# Fitting a nanobody to ribosomal protein eS24

Our target is small ribosomal subunit protein eS24 from TACK group archaea, possibly one domain of it: MELELVKRRENPLLQREEVVARIRFKGGTPSRREIREILARQLGKAPSNVFIRRISTDYGKEEATIMAMVYHSRAMALMIEPKHIVRRNEGGEAA

Our starting nanobody: QVQLQESGGGLVQPGGSLRLSCAASGFTFSDYRLYWVRQAPEKGLEWVSTISESGNEIYYKDSVKGRFTVSRDNAKNTLYLQMNSLKPEDAAQYYCAAVYREDYGDDIYRGQGTQVTVSS

Structure prediction before any mutation:
């Protein structure tokens, strides 16, 4: 899976980076968990600070566009990010 | 059209109290999560407090817990910050911010701020 960062914007008010990325893959659409981990690795961030808001697939090209919020801390993310997005990104991973 | 206007700043001695207000207009206030942030000279923006749309979720920066109290009155479209036991390190320009959270992005407003000065 190859990942390209398309857009990055710092939001100091909400202590987060707002990111748009494009991924290219083989063998089917990667899971949200897989995408989150690869995006975090490329940004040099912990996966727990990364919250994917949207995955938009392009038929016929094995590509997807990712919109994500990358917080300076997980504590900040939990205060700002909608609860359903947190659950979607951390479902089954929570200890 | 959209306005957030902070007020209530001023000069106080260490240990004193101030109450900040943020009056809102031009948007549906009760749909927005509200924030107090502050900025001291030569420093970046620093989060202070968050209050949810209904007021049932409230969070504070550790250094202000027990001293600051955030509240909102949705009928008056106003956000408040009661600041007690003020310290010199609390001196800053204080801003209110309003955020409507959506899956596709957030709608965000911020006021012009009000100055808090703490000196002996």
């Amino acid at each position: 899976m190859e990942l390209e960062l398309v857009k990055r914007r710092e939001n100091p008010l909400l202590q987060r980076e707002e990111v748009v990325a494009r991924i290219r893959f083989k063998g089917g659409t990667p899971s949200r968990r897989e995408i989150r981990e690869i995006l975090a690795r490329q940004l040099g961030k912990a996966p727990s600070n990364v919250f994917i808001r949207r995955i938009s697939t392009d038929y016929g090209k094995e590509e997807a566009t990712i919109m994500a919020m990358v917080y300076h801390s997980r504590a900040m993310a939990l205060m700002i990010e909608p609860k359903h997005i947190v659950r979607r990104n951390e479902g089954g991973e929570a200890a | 059209q959209v306005q957030l206007q902070e007020s209530g700043g001023g000069l106080v001695q260490p240990g004193g109290s101030l109450r900040l207000s943020c009056a809102a207009s031009g948007f549906t206030f009760s749909d927005y999560r509200l924030y107090w942030v502050r900025q001291a000279p030569e420093k970046g923006l620093e989060w202070v407090s968050t209050i949810s749309e209904s007021g049932n979720e409230i969070y504070y920066k550790d250094s202000v817990k027990g001293r600051f109290t955030v509240s909102r009155d949705n009928a008056k479209n106003t956000l408040y910050l009661q600041m007690n036991s003020l310290k010199p390190e609390d001196a800053a320009q204080y801003y209110c911010a309003a955020v409507y959270r959506e899956d596709y992005g957030d709608d965000i407003y911020r006021g012009q701020g009000t100055q808090v000065t703490v000196s002996s």

Let's look at the site, numbering each chain sequentially rather than by an antibody scheme. The target offers a loop carrying Pro12, Leu13 and Leu14, and a helix carrying Met76, Met79, Ile80 and Lys83. Its strands add Arg16, Arg53 and Arg54. The nanobody meets these with its framework and all three binding loops, CDR1 to CDR3.

Every structure and binding effect here is computed, and none is measured. Each variant is built on, and compared with, the best design so far, which we call the current lead.

## p.Tyr35Lys, p.Asp103Ile, p.Tyr104Arg and p.Ile108Leu

We begin with four binder residues. Tyr35 rests against target Leu14 and Ile80, Asp103 hydrogen-bonds to His84, Tyr104 lies against Arg54, and Ile108 touches Leu14. Together, the substitutions are predicted to be very harmful, and no reliable binding arrangement emerges. Placing lysine among nonpolar side chains may be costly, but we cannot single it out.

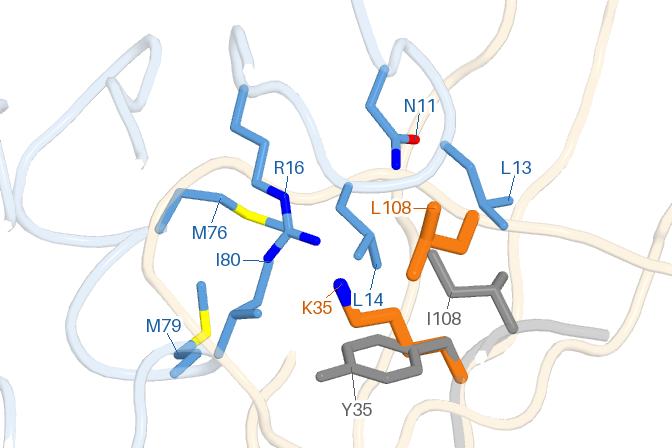
p.Ile108Leu and p.Tyr35Lys are overlaid on the earlier pose near target Leu14 and Ile80, with old side chains gray, new ones orange and target residues blue. Each close-up shows one of several predicted models, with close polar atoms joined by dashes; the text follows the consensus of the predictions, so the two can differ.

## p.Asp103Pro and p.Tyr104Leu

Now take just the CDR3 pair that touches target His84 and Arg54. This variant is also predicted to be very harmful. Its placement is uncertain, so we have no contacts to read. Proline may constrain the loop, or leucine may substitute poorly for a ring beside arginine.

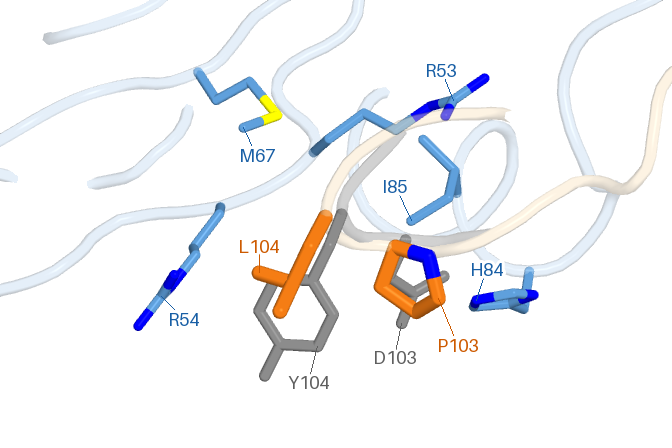
p.Asp103Pro and p.Tyr104Leu appear with target Arg53, Arg54 and His84.

## p.Glu57Trp

In the binder's CDR2, Glu57 forms a salt bridge with target Lys83. Tryptophan here is predicted to be harmful. It only grazes the lysine, and although binder Arg101 gains a hydrogen bond to the backbone of target Glu81, the lost charge pair probably matters more.

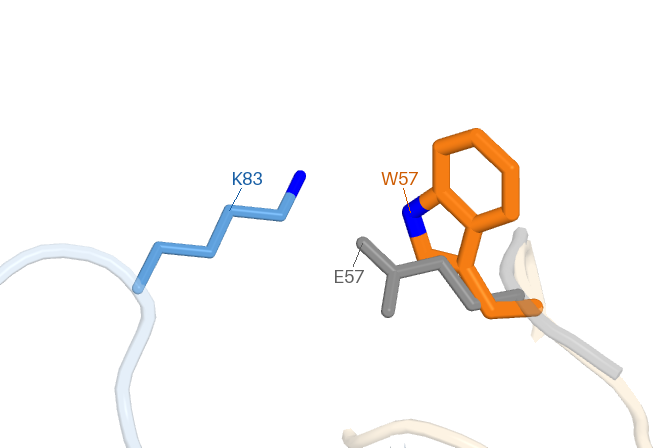
p.Glu57Trp is shown beside target Lys83.

## p.Ile108Asp

Ile108, at the end of the binder's CDR3, leans on target Leu14. What does aspartate do? On its own, it is predicted to be very harmful, leaving no dependable pose. The likely reason is that a carboxylate gives up water to approach leucine and gets no polar partner in return.

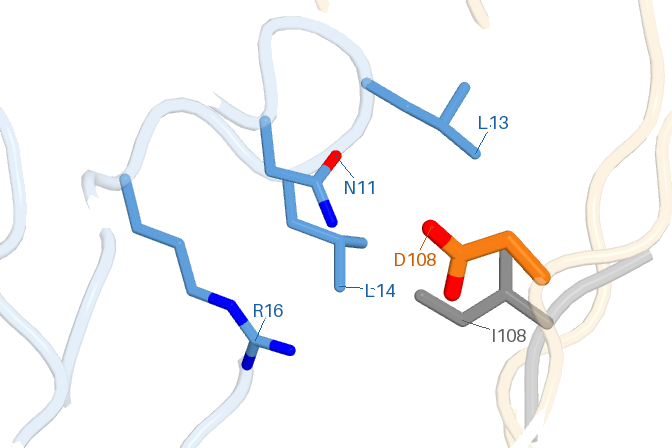
p.Ile108Asp is overlaid on the earlier pose near target Leu13, Leu14 and Arg16.

## p.Arg101Lys and p.Gly105Asp

Binder Arg101 hydrogen-bonds to the backbone of target Ile80 and touches Pro82, while binder Gly105 brushes target Arg53 and Met67. The pair of substitutions is predicted to be strongly harmful, and the nanobody cannot be placed confidently. Lysine keeps the charge but lacks arginine's reach, and aspartate restricts a flexible backbone. Either could matter.

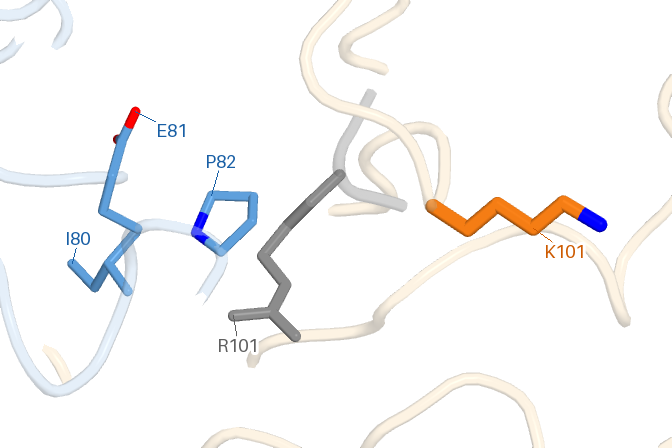
p.Arg101Lys appears with target Ile80, Glu81 and Pro82.

## p.Thr50Val, p.Tyr104Trp, p.Gly105Trp and p.Asp106Tyr

Here binder Asp106 starts with salt bridges to target Arg16 and Arg53. Of the other binder residues, Thr50 skims target Met79, Tyr104 meets Arg54, and Gly105 skims Arg53 and Met67. The combination is predicted to be very harmful. No trustworthy complex results, plausibly because three bulky rings crowd a loop that also loses a negative charge.

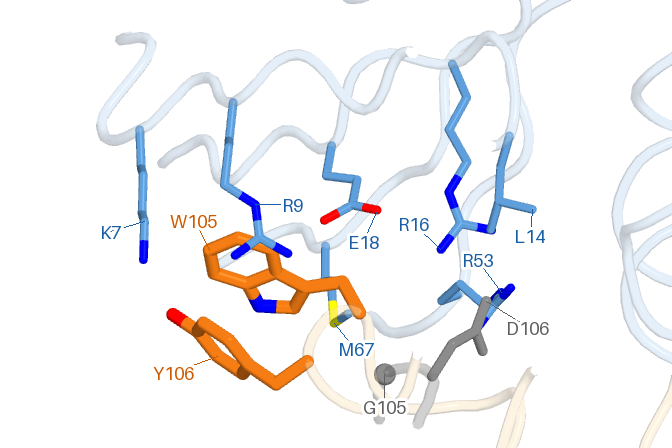
p.Asp106Tyr and p.Gly105Trp are overlaid on the earlier pose near target Arg16, Arg53 and Met67.

## p.Ala97Tyr and p.Val99Tyr

Two small binder residues, Ala97 and Val99, sit against target Leu13 and Leu14 respectively. Making both tyrosine is predicted to be severely harmful. Again the binding arrangement is unresolved, and perhaps there is too little room for two rings.

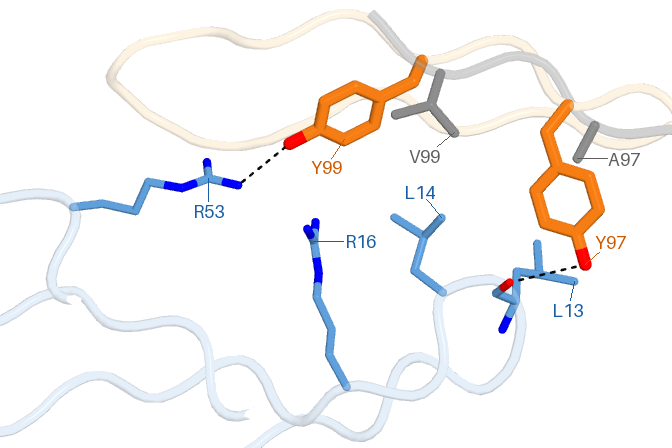
p.Val99Tyr and p.Ala97Tyr are shown with target Leu13 and Leu14.

## p.Tyr35Phe

Return to binder Tyr35, in CDR1, against target Leu14 and Ile80. Phenylalanine removes only its hydroxyl. This is predicted to be helpful, and the variant becomes the current lead. The ring keeps both contacts, and binder Arg101 gains a hydrogen bond to the backbone of target Glu81. Because the substitution stands alone, we can reasonably infer that this oily patch prefers a wholly nonpolar partner.

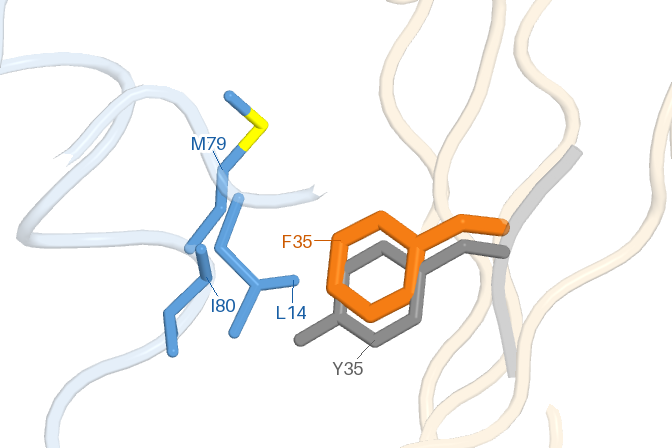
p.Tyr35Phe appears among target Leu14, Met79 and Ile80.

## p.Ala97Phe

With Phe35 carried forward, we enlarge binder Ala97, which touches target Leu13. The substitution is predicted to be harmful. The ring reaches both Leu13 and Leu14, but binder Arg101 loses its bond to target Glu81. Extra bulk in one place may disturb the fit elsewhere.

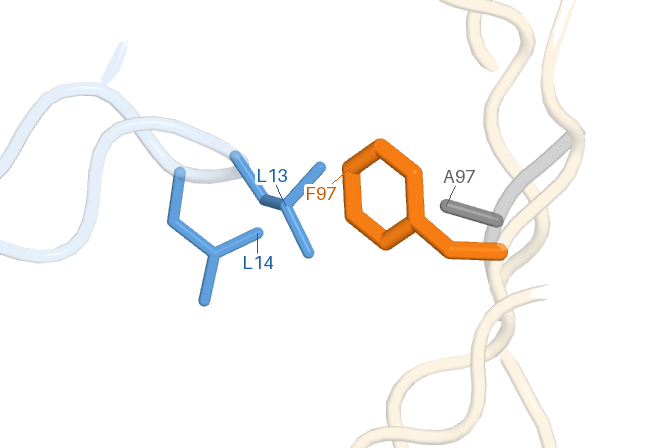
p.Ala97Phe is shown beside target Leu13 and Leu14.

## p.Gly105Arg

Binder Gly105 makes only glancing contact with target Arg53, Met67 and Met69. Arginine is predicted to be harmless, with essentially no change, so the current lead stays. The new side chain merely brushes Arg53, which suggests that it can keep its charge largely in solvent.

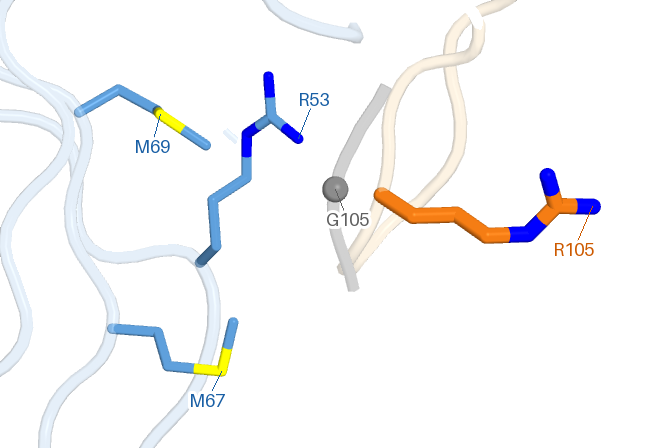
p.Gly105Arg appears with target Arg53, Met67 and Met69.

## p.Phe35Leu and p.Glu102Arg

Binder Phe35 covers target Leu14 and Ile80, and binder Glu102 uses its backbone to hydrogen-bond with target Arg53. These substitutions are predicted to be helpful, and both enter the current lead. Leucine keeps the nonpolar contacts, and arginine keeps the backbone bond. The contacts therefore don't explain the gain, and we cannot assign it to either substitution.

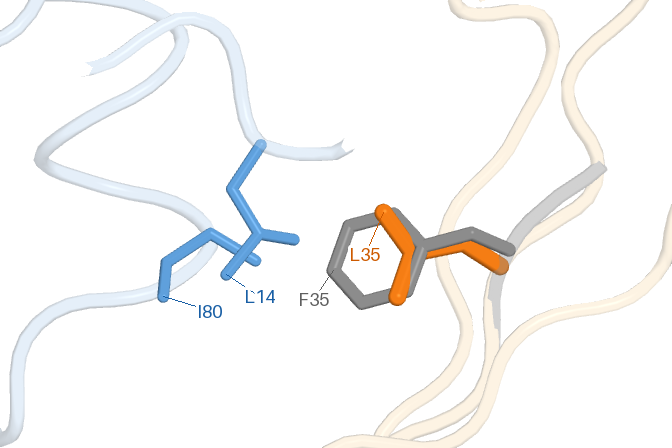
p.Phe35Leu is shown with target Leu14 and Ile80.

## p.Tyr59Leu, p.Tyr104His, p.Gly105Ile and p.Ile108Phe

Going in, binder Tyr59 lies against target Met79, Tyr104 against Arg54 and Ile108 against Leu14, while Gly105 grazes Arg53 and Met67. The set is predicted to be very harmful.

Some contacts actually grow: binder Leu59 adds target Ala75, Phe108 adds Leu13, and the His104 backbone bonds to Arg53. But binder Ile105 finds no lasting partner, Ala97 loses target Leu13, and Arg101 loses its bond to Ile80. The larger ring at 108 may be displacing its neighbors.

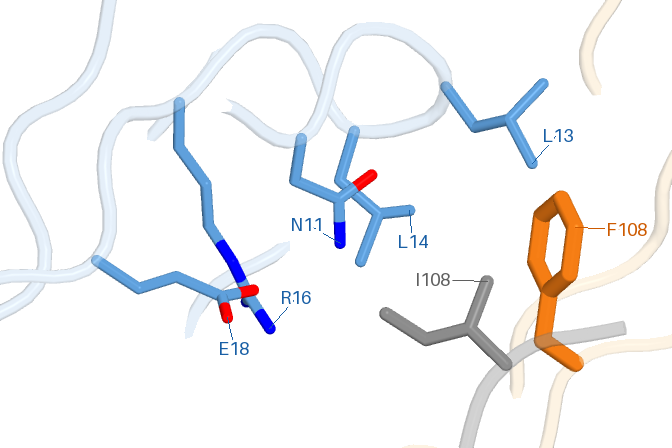
p.Ile108Phe appears near target Leu13, Leu14 and Arg16.

## p.Arg101Ile, p.Arg102Trp, p.Asp103Tyr and p.Tyr104Trp

Next comes a continuous stretch of the binder's CDR3. Arg101 bonds to the target backbone at Ile80 and Glu81 and touches Pro82. The Arg102 backbone bonds to target Arg53, Asp103 skims Arg53, Met67 and His84, and Tyr104 meets Arg54. Replacing all four is predicted to be strongly harmful.

Ile101 retains only target Pro82, and Trp102 has no stable contact. Tyr103 takes over Arg54, which Trp104 now hardly reaches. Added nonpolar bulk seems a poor exchange for those hydrogen bonds.

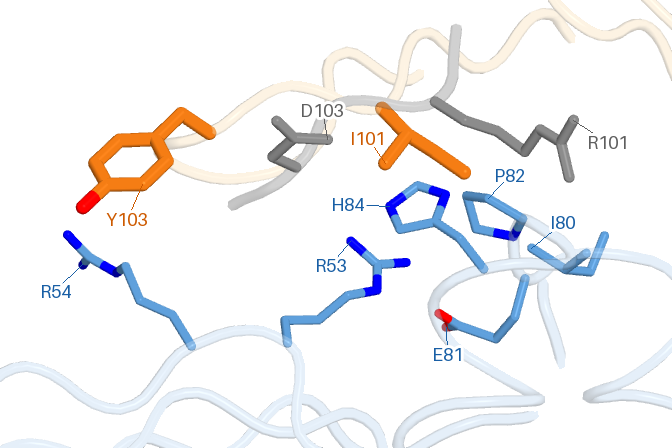
p.Arg101Ile and p.Asp103Tyr are shown with target Arg54, Ile80, Glu81 and Pro82.

## p.Asp31Ile, p.Arg33Lys, p.Leu35Phe and p.Tyr100Leu

Binder Arg33 bonds to the backbone of target Met79 and touches Ile80, and binder Leu35 contacts target Leu14 and Ile80. The binder's Asp31 and Tyr100 have no persistent target partners. This combination is predicted to be helpful, and all four substitutions pass into the current lead.

Lys33 now rests on target Met79, Phe35 adds Met76, and positions 31 and 100 remain unengaged. Binder Thr50 settles against Met79, while binder Arg110 leaves target Leu13. Binder Arg101 gives up its Ile80 bond and lies against target Arg53, despite their like charges. Fuller coverage of the methionines may outweigh these costs, though no single substitution can take the credit.

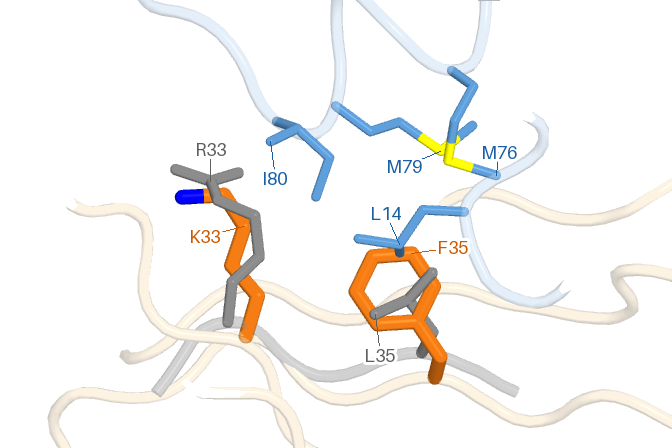
p.Leu35Phe and p.Arg33Lys appear with target Leu14, Met76, Met79 and Ile80.

## p.Leu34Met, p.Phe35Tyr, p.Ile58Lys and p.Leu100Tyr

Of these binder residues, only Phe35 consistently touches the target, at Leu14, Met76 and Ile80. The variant is predicted to be very harmful. Tyr35 keeps Ile80 and bonds to the Met79 backbone, but loses Leu14 and Met76, and the other three remain unengaged. Binder Lys33 loses target Met79, and binder Glu57 loses its salt bridge. This fits a nonpolar preference at 35, although the accompanying substitutions may contribute.

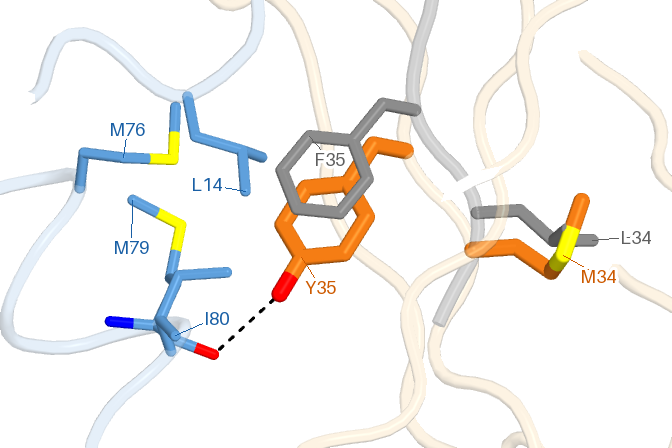
p.Phe35Tyr and p.Leu34Met are shown with target Leu14, Met76, Met79 and Ile80.

## p.Val99Tyr and p.Asp106Tyr

Binder Val99 nestles against target Leu14 and Ile80, while binder Asp106 pairs with target Arg16 and Arg53. Two tyrosines here are predicted to be severely harmful. Tyr99 keeps its partners, but Tyr106 trades the salt bridges for hydrogen bonds to target Arg9 and Asn11 and contact with Leu14. The whole nanobody shifts, and its Phe35 loses target Ile80. Lost charge pairing and added bulk are both plausible causes.

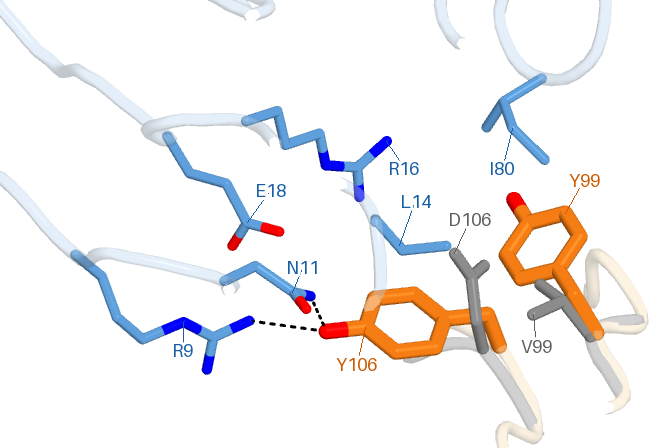
p.Asp106Tyr and p.Val99Tyr appear near target Arg9, Asn11, Leu14, Arg16 and Ile80, with the earlier binder overlaid on the new pose.

## p.Lys33Phe, p.Val99Ile, p.Tyr104His and p.Ile108Ala

In the current lead, Lys33 touches target Met79, Val99 touches Leu14 and Ile80, Tyr104 grazes Arg54 and Met67, and Ile108 meets Leu14. The four substitutions are predicted to be very harmful.

Phe33 keeps Met79, and His104 gains a hydrogen bond to Arg54. However, Ile99 loses Ile80, Ala108 only brushes Leu13, and binder Phe35 leaves target Met76 and Ile80. New hydrogen bonds apparently cannot make up for a loosened nonpolar core.

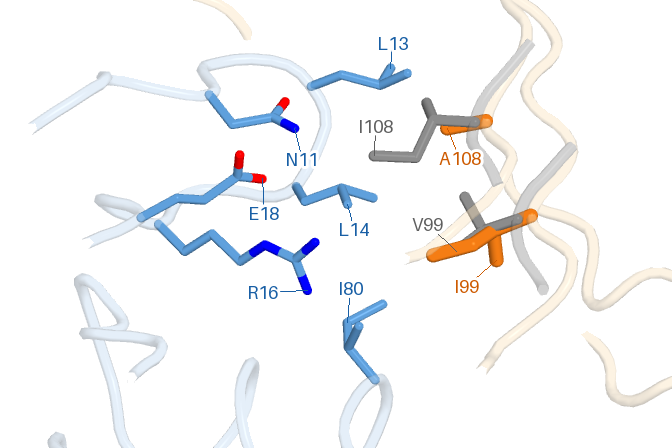
p.Val99Ile and p.Ile108Ala are shown with target Leu13, Leu14 and Ile80.

## p.Val99Thr and p.Ile108Met

Both binder residues contact target Leu14, and Val99 also reaches Ile80. Although the sizes change little, the pair is predicted to be strongly harmful. Met108 touches target Asn11 and Leu14, but Thr99 has no lasting contact, and binder Arg102 loses its backbone bond to target Arg53. Threonine's hydroxyl may suit this patch poorly, or flexible methionine may support the loop less well.

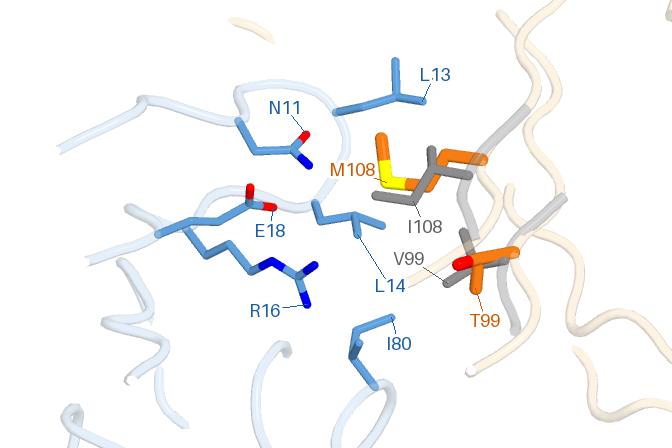
p.Ile108Met and p.Val99Thr appear with target Asn11, Leu14 and Ile80.

## What this target wants

The best design overall carries p.Asp31Ile, p.Arg33Lys, p.Tyr35Phe, p.Tyr100Leu and p.Glu102Arg. It is predicted to be far better than the start, with moderate confidence in the modelled interface.

Its sequence: QVQLQESGGGLVQPGGSLRLSCAASGFTFSIYKLFWVRQAPEKGLEWVSTISESGNEIYYKDSVKGRFTVSRDNAKNTLYLQMNSLKPEDAAQYYCAAVLRRDYGDDIYRGQGTQVTVSS

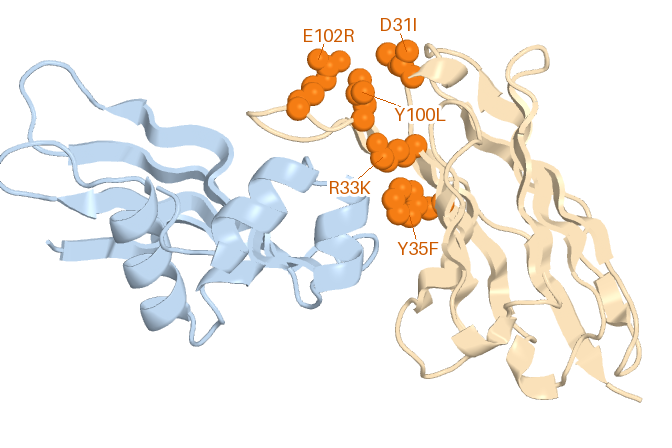
The final complex shows the target in pale blue and the binder in pale orange, with side chains that differ from the start as orange spheres.

So what do the predictions favor? First, a closely fitted nonpolar center. The binder's Val37, Leu45, Ala97, Val99 and Ile108 surround the target's Leu13 and Leu14 loop, while its Lys33, Trp47, Thr50 and Tyr59 cover target Met79. Binder position 35 bridges loop and helix. Phenylalanine has the clearest support there, and leucine also appears in an improved variant.

Second, they favor polar partners around that center. That means acids at binder 57, for target Lys83, and at 106, for target Arg16 and Arg53. The best design also keeps Arg101, now salt-bridged to target Glu81, and the backbone bond from position 102 to target Arg53.

Finally, they argue against aspartate at 108, an aromatic ring at 97 and tryptophan at 57. Every variant replacing Val99 or Tyr104 also fares badly, though always alongside other substitutions. Against this target, the predictions favor preserving the fit and the charge pairs over adding bulk to reach more residues.